Variants of a minibinder against ribonuclease HI

The target is ribonuclease HI (RNASEH1, rnhA).

Target sequence: MALSIYVDGSGGTNSGYGFFVKETGESNYENKPEITNNQAEYLAIISALKKFENSNDEIIIYSDSKNTVNQLNHEFAINNEQLRSLAREAWSLIAKFSNLKLRWVPRSENLAGKMLGS

Starting binder sequence: QNSEKVEKAKKAIEEAKEALWKLIGALKINFKLKRKGYLSEESSESIYSSIDRNIDLANKALEKAQAELAAQ

Folding the sequences together gives this model.
Amino acid sequence: MALSIYVDGSGGTNSGYGFFVKETGESNYENKPEITNNQAEYLAIISALKKFENSNDEIIIYSDSKNTVNQLNHEFAINNEQLRSLAREAWSLIAKFSNLKLRWVPRSENLAGKMLGS
Amino acid sequence: QNSEKVEKAKKAIEEAKEALWKLIGALKINFKLKRKGYLSEESSESIYSSIDRNIDLANKALEKAQAELAAQ
Repeated sequence: MALSIYVDGSGGTNSGYGFFVKETGESNYENKPEITNNQAEYLAIISALKKFENSNDEIIIYSDSKNTVNQLNHEFAINNEQLRSLAREAWSLIAKFSNLKLRWVPRSENLAGKMLGS
Repeated sequence: QNSEKVEKAKKAIEEAKEALWKLIGALKINFKLKRKGYLSEESSESIYSSIDRNIDLANKALEKAQAELAAQ
């Protein structure tokens, strides 16, 4: 079965991150204070990767952060040490999947935003 | 001469991206071999540490090359 997992993260005063699985309707949200928007976007992806790391399905993760998607897909260098640490964690998790893709979507098409209220 | 600097930077960018993709592929192979029992936990951790160091170096090379291109 193929899974389409939408992620979203928000920094600032009421910061947190989560994901929504289109095919199953499963969602998850975690509050995490004192993180930036970029950190929240990375953590959203990491939380989805951890949740599904034992899946044999084809998995596509969708994020509306061009910066995060391009950094993790090696199009943009990462020049922030905290983000480099998160990226290394994400890459280590991504490497465990047989068929995982990370793609950008516009915010208007990000199902996590519609379901998670972000 | 600017043209030579631009082409050198573009080549460095592509080399760094290729290195990063290859290093992620090496992580995948390392985990697969550990999961199948061909590598001990200790050996797999040592290989991971080496790959991780090279990922950091390749990312820094990408940052430098992209900054050089942007300066032209």

All structures and binding outcomes described here are in silico predictions, not measurements.

Trial 1. The starting binder, the first running best, receives Q to N at position 66, in helix 2. Q66 hydrogen-bonds to the backbone of target E75 and A77. Weaker binding is computed for this edit, and it is dropped. The variant cannot be placed reliably on the target. Asparagine keeps the amide but is one methylene shorter, so it may not reach that backbone.

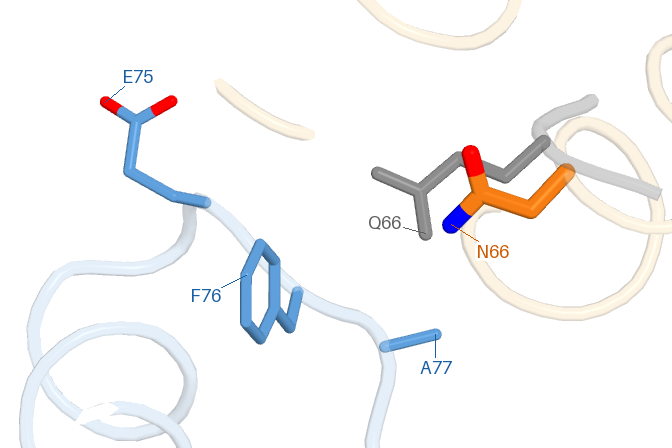
Q to N at position 66, with the old side chain in gray, the new one in orange and target E75, F76 and A77 in blue. Here and below, any dashes link polar atoms that lie close in one sampled model; the text follows the consensus of the predictions, so the two can differ.

Trial 2. The edit is L to Y at position 20, in helix 1, where leucine rests against target H74. The prediction suggests much poorer binding, so L20 stays. No dependable bound structure emerges. The aromatic ring may be too bulky for the space beside H74.

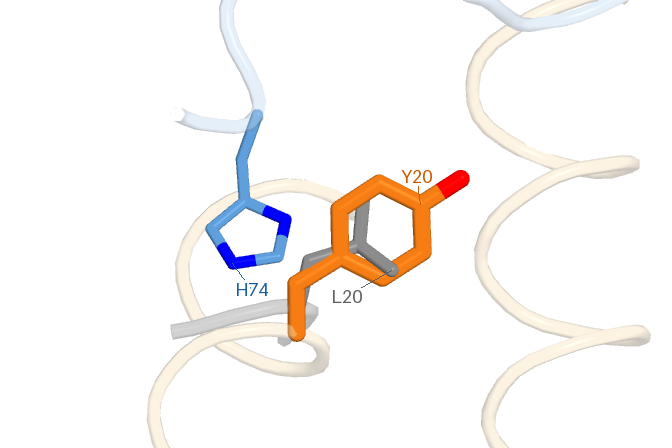
L to Y at position 20, with target H74.

Trial 3. N to Q at position 59 lengthens a helix 2 side chain that hydrogen-bonds to the backbone of target I78. If this edit is made, the binder is expected to bind better, and the variant becomes the running best. Q59 keeps the hydrogen bond and adds packing against target I78 and W91. The extra methylene probably supplies nonpolar contact while leaving the amide within reach of the backbone.

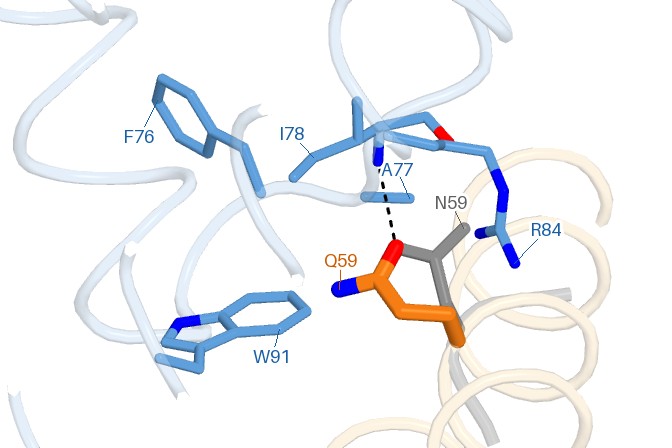
N to Q at position 59, with target F76, A77, I78, R84 and W91.

Trial 4. L to N at position 62 alters a helix 2 residue that lies against target A77. The mutant is predicted to bind far less avidly than the running best and is set aside. Its position on the target is uncertain. A small polar amide is probably a poor partner for the alanine methyl group.

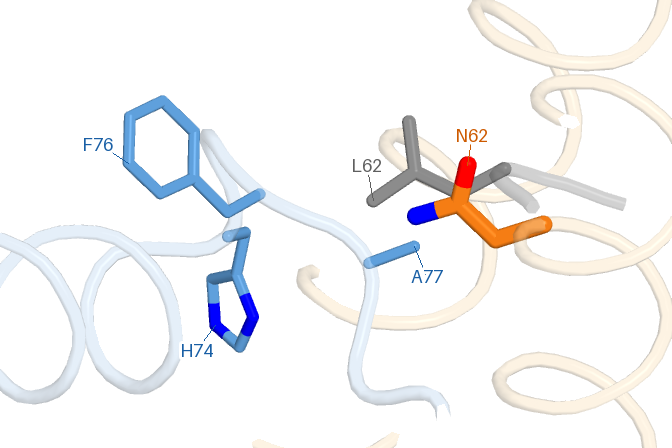
L to N at position 62, with target H74, F76 and A77.

Trial 5. Q to L at position 66 replaces the amide that bonds to the backbone of target E75 and A77. Following this edit, the binder is expected to bind much less tightly, and Q66 is retained. The modelled complex is too uncertain to yield contacts, but a leucine side chain cannot form hydrogen bonds, which is the likely cost.

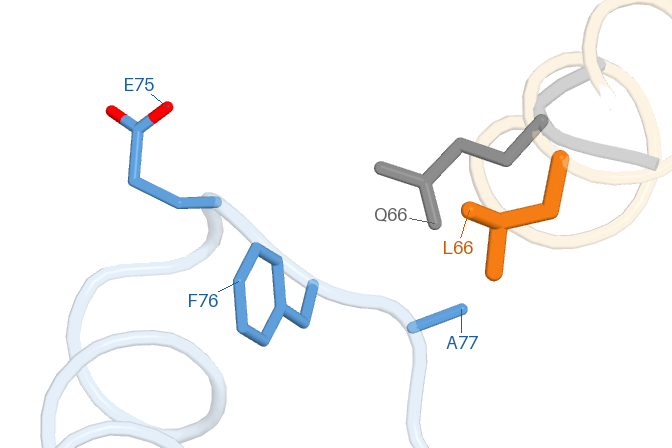
Q to L at position 66, with the variant superposed on the earlier design's pose beside target E75, F76 and A77.

Trial 6. The edit is K to L at position 17, in helix 1. K17 packs against target E75 and forms a salt bridge with it. Computed binding is much weaker, so the lysine stays. No bound arrangement is predicted with confidence. Leucine presumably leaves the glutamate without a compensating charge.

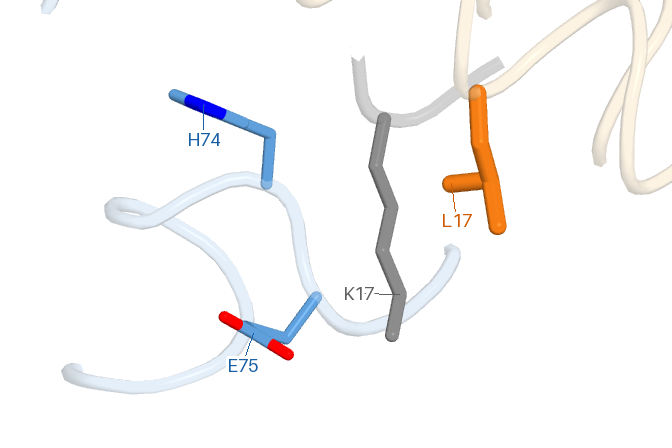
K to L at position 17, with target H74 and E75.

Trial 7. L to K at position 20 puts a flexible, charged side chain where leucine contacts target H74. Modelling suggests poorer binding, and the edit is dropped. K20 both touches and hydrogen-bonds to H74, while binder L27 and I55 gain contact with target S92 and R88, respectively. However, binder K17 loses its packing and salt bridge with target E75, binder W21 leaves target N73, and binder D56 approaches the like-charged target E81. These costs seem to outweigh the gains.

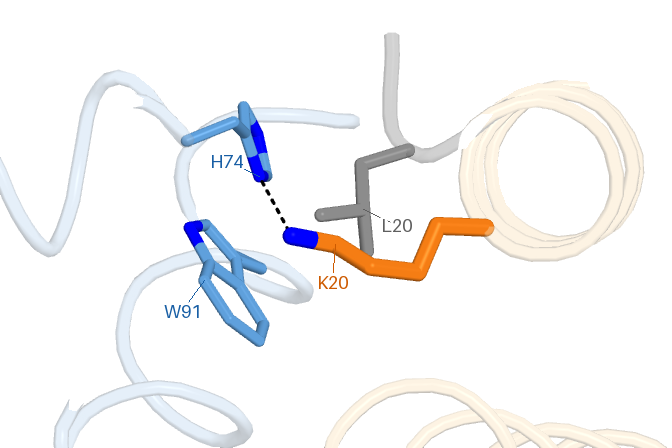
L to K at position 20, with target H74 and W91.

Trial 8. Q to F at position 66 substitutes an aromatic ring for the amide bonded to the backbone of target E75 and A77. If this edit is made, predicted binding is far worse, so the running best stands. The variant has no well-defined placement. Added nonpolar bulk apparently cannot replace the hydrogen bonds.

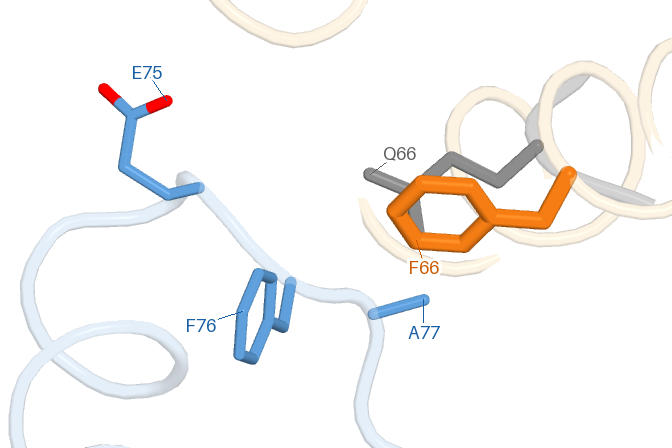
Q to F at position 66, with the variant superposed on the earlier design's pose beside target E75, F76 and A77.

Trial 9. The edit is W to Q at position 21, in helix 1, where tryptophan lies across target N73 and H74. The mutant is expected to bind much less avidly and is not kept. Q21 only grazes H74, suggesting that this stretch of loop needs the broad face of the indole ring.

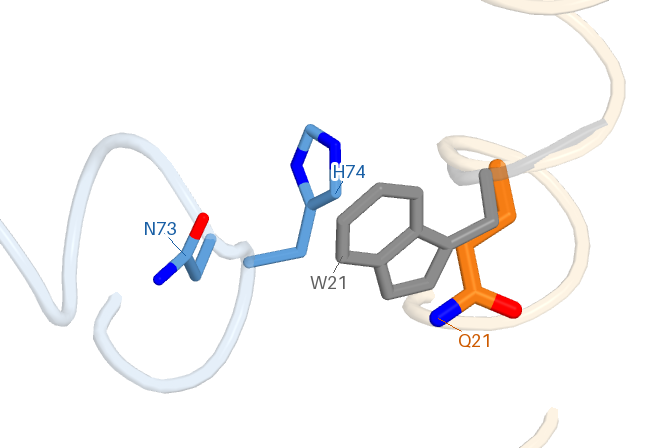
W to Q at position 21, with target N73 and H74.

Trial 10. F to Y at position 31 adds a hydroxyl to a helix 1 ring that contacts target S92, A95 and K96. Following this edit, the binder is predicted to bind much more tightly, and it becomes the running best. Y31 packs against K96 alone. Binder L27 shifts from target A95 to W91, and binder D52 gains packing with target R88. The hydroxyl may favor a more exposed ring position that lets nearby residues settle against the target helix, although the contacts do not clearly explain so large a gain.

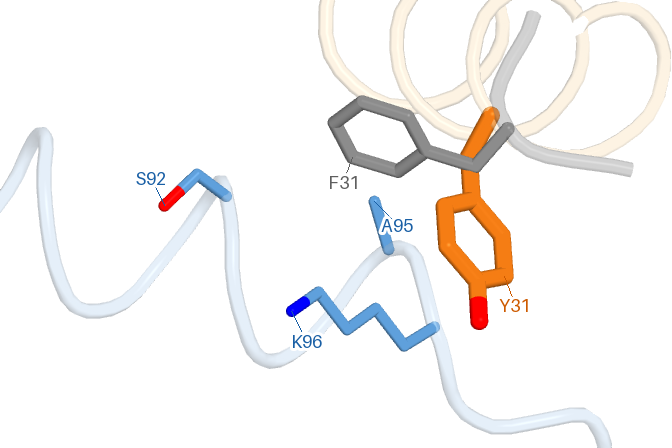
F to Y at position 31, with target S92, A95 and K96.

Trial 11. W to T at position 21 exchanges the ring covering target N73 and H74 for a small, branched side chain. Much weaker binding is computed, and W21 remains. T21 makes only marginal contact with H74, and binder D52 loses its packing with target R88. As with glutamine, the missing aromatic surface is the likely cause.

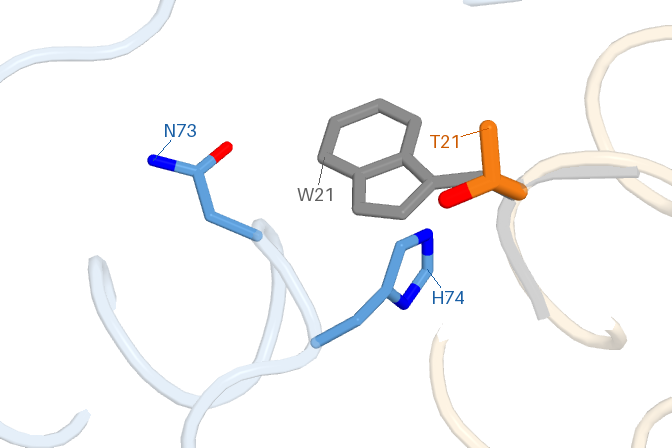
W to T at position 21, with target N73 and H74.

Trial 12. Q to L at position 66 is now made in the binder carrying Y31, where Q66 still bonds to the backbone of target E75 and A77. The prediction suggests much poorer binding, and the edit is discarded. L66 touches A77 without the hydrogen bonds, binder L62 loses its own contact with A77, and binder K17 gains one with target H74. Packing again seems no substitute for the amide.

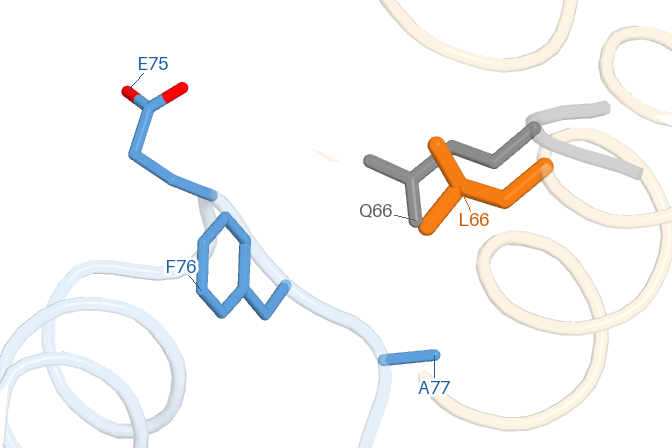
Q to L at position 66, with target E75, F76 and A77.

Trial 13. L to T at position 62 shortens the side chain that meets target A77. With this edit, the binder is expected to bind far worse, so L62 is kept. T62 still touches A77, and binder L20, Y48 and I55 gain contact with target W91, S92 and R88, respectively. Binder W21 and D52 lose packing with target N73 and R88, and a salt bridge from binder D56 to target R84 disappears. The scattered changes suggest that leucine helps seat the whole binder, which neither smaller polar replacement seems to do as well.

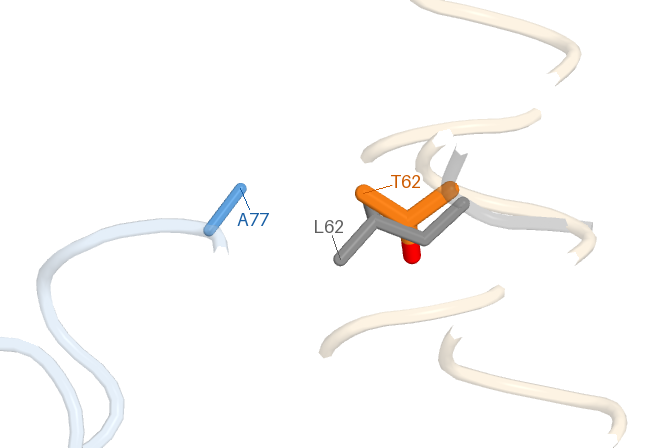
L to T at position 62, with the earlier binder superposed on the new pose beside target A77.

Trial 14. The edit is A to N at position 9, a helix 1 site with no persistent target contact. The mutant is predicted to bind about as well as the running best, which is retained. N9 also stays clear of the target, probably explaining the neutral result. Binder D52 loses its packing with target R88 at no evident cost.

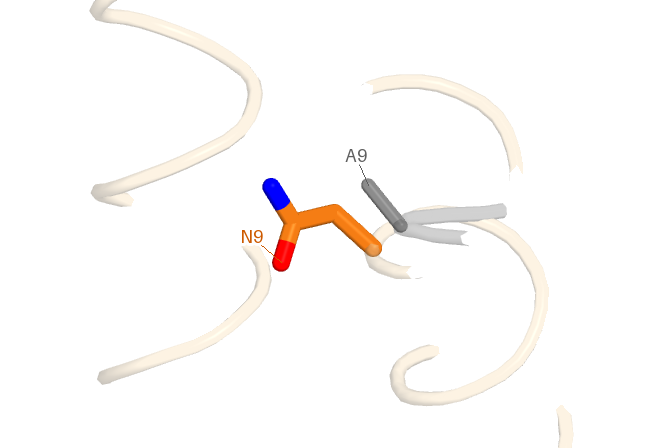
A to N at position 9, with no target residue near enough to show.

Trial 15. I to D at position 24 places a carboxylate in helix 1 where isoleucine contacts target H74 and W91. Following this edit, tighter binding is predicted, and the variant becomes the running best. D24 gives up W91 but stays against H74 and hydrogen-bonds to it. Binder W21 trades packing with target N73 for a hydrogen bond to its backbone, and binder Q59 loses packing with target I78. The new polar bonds probably more than repay the lost nonpolar contact.

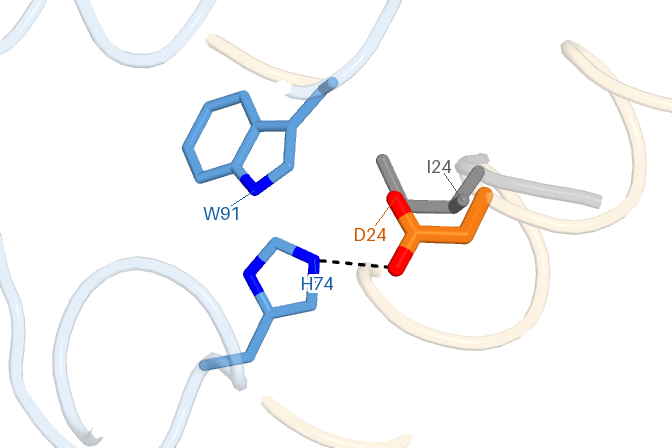
I to D at position 24, with target H74 and W91.

Trial 16. Y to F at position 31 removes the hydroxyl from the ring resting against target K96. Computed binding is weaker, so Y31 stays. F31 again contacts target S92, A95 and K96, and binder L27 regains target A95. The broader contact does not account for the outcome, but tyrosine is favored with either I24 or D24 in the binder, which points to an effect of the hydroxyl itself.

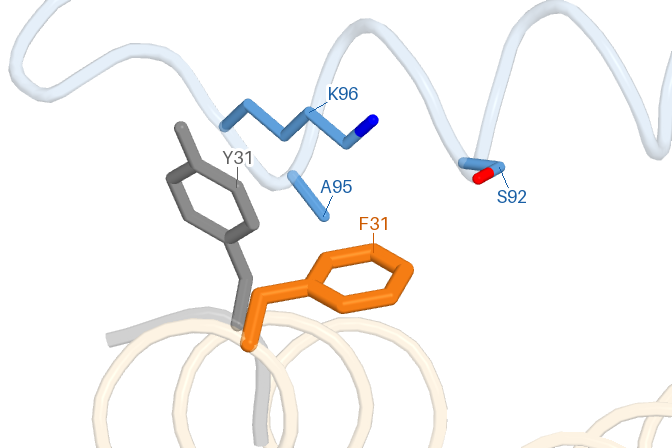
Y to F at position 31, with target S92, A95 and K96.

Trial 17. The edit is S to Q at position 43, in helix 2, where serine has no lasting contact with the target. Modelling suggests essentially unchanged binding, and the edit is not carried forward. Q43 finds no steady partner either, so the site probably contributes little to the interface.

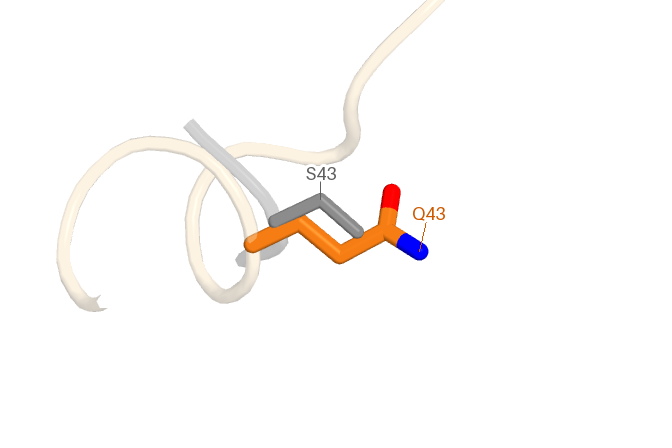
S to Q at position 43, with no target residue near enough to show.

The best design overall combines N to Q at position 59, F to Y at position 31 and I to D at position 24. It is predicted to bind far better than the starting binder, with a confidently modelled interface.

Final binder sequence: QNSEKVEKAKKAIEEAKEALWKLDGALKINYKLKRKGYLSEESSESIYSSIDRNIDLAQKALEKAQAELAAQ

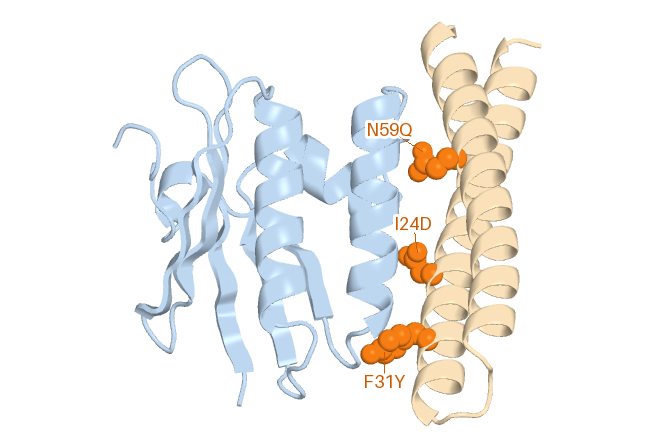
The final complex, with the target in pale blue, the binder in pale orange and the side chains that differ from the start as orange spheres.

The predictions favor a binder that combines hydrogen bonds with close packing along target residues N73 to N79. On helix 2, this means glutamines at positions 59 and 66 to reach the loop backbone, and leucine at 62 against target A77. On helix 1, it means a positive charge at 17 for target E75, leucine at 20 and a large aromatic ring at 21 against target H74, and aspartate at 24 to hydrogen-bond to that histidine. Along the neighboring target helix, tyrosine is preferred to phenylalanine at binder position 31, beside target K96.

Other contacts in the final model are not tested by any edit. Binder L27 and I55 pack against target W91, binder D52 and E63 form salt bridges with target R88 and R84, respectively, and binder K28 bonds to the backbone of target F97.

In the binder, the predictions disfavor a shorter or nonpolar residue at 66, small polar residues at 62, loss of the ring at 21, leucine in place of the charge at 17, and tyrosine or lysine at 20. The edits at positions 9 and 43, away from the target, make little predicted difference.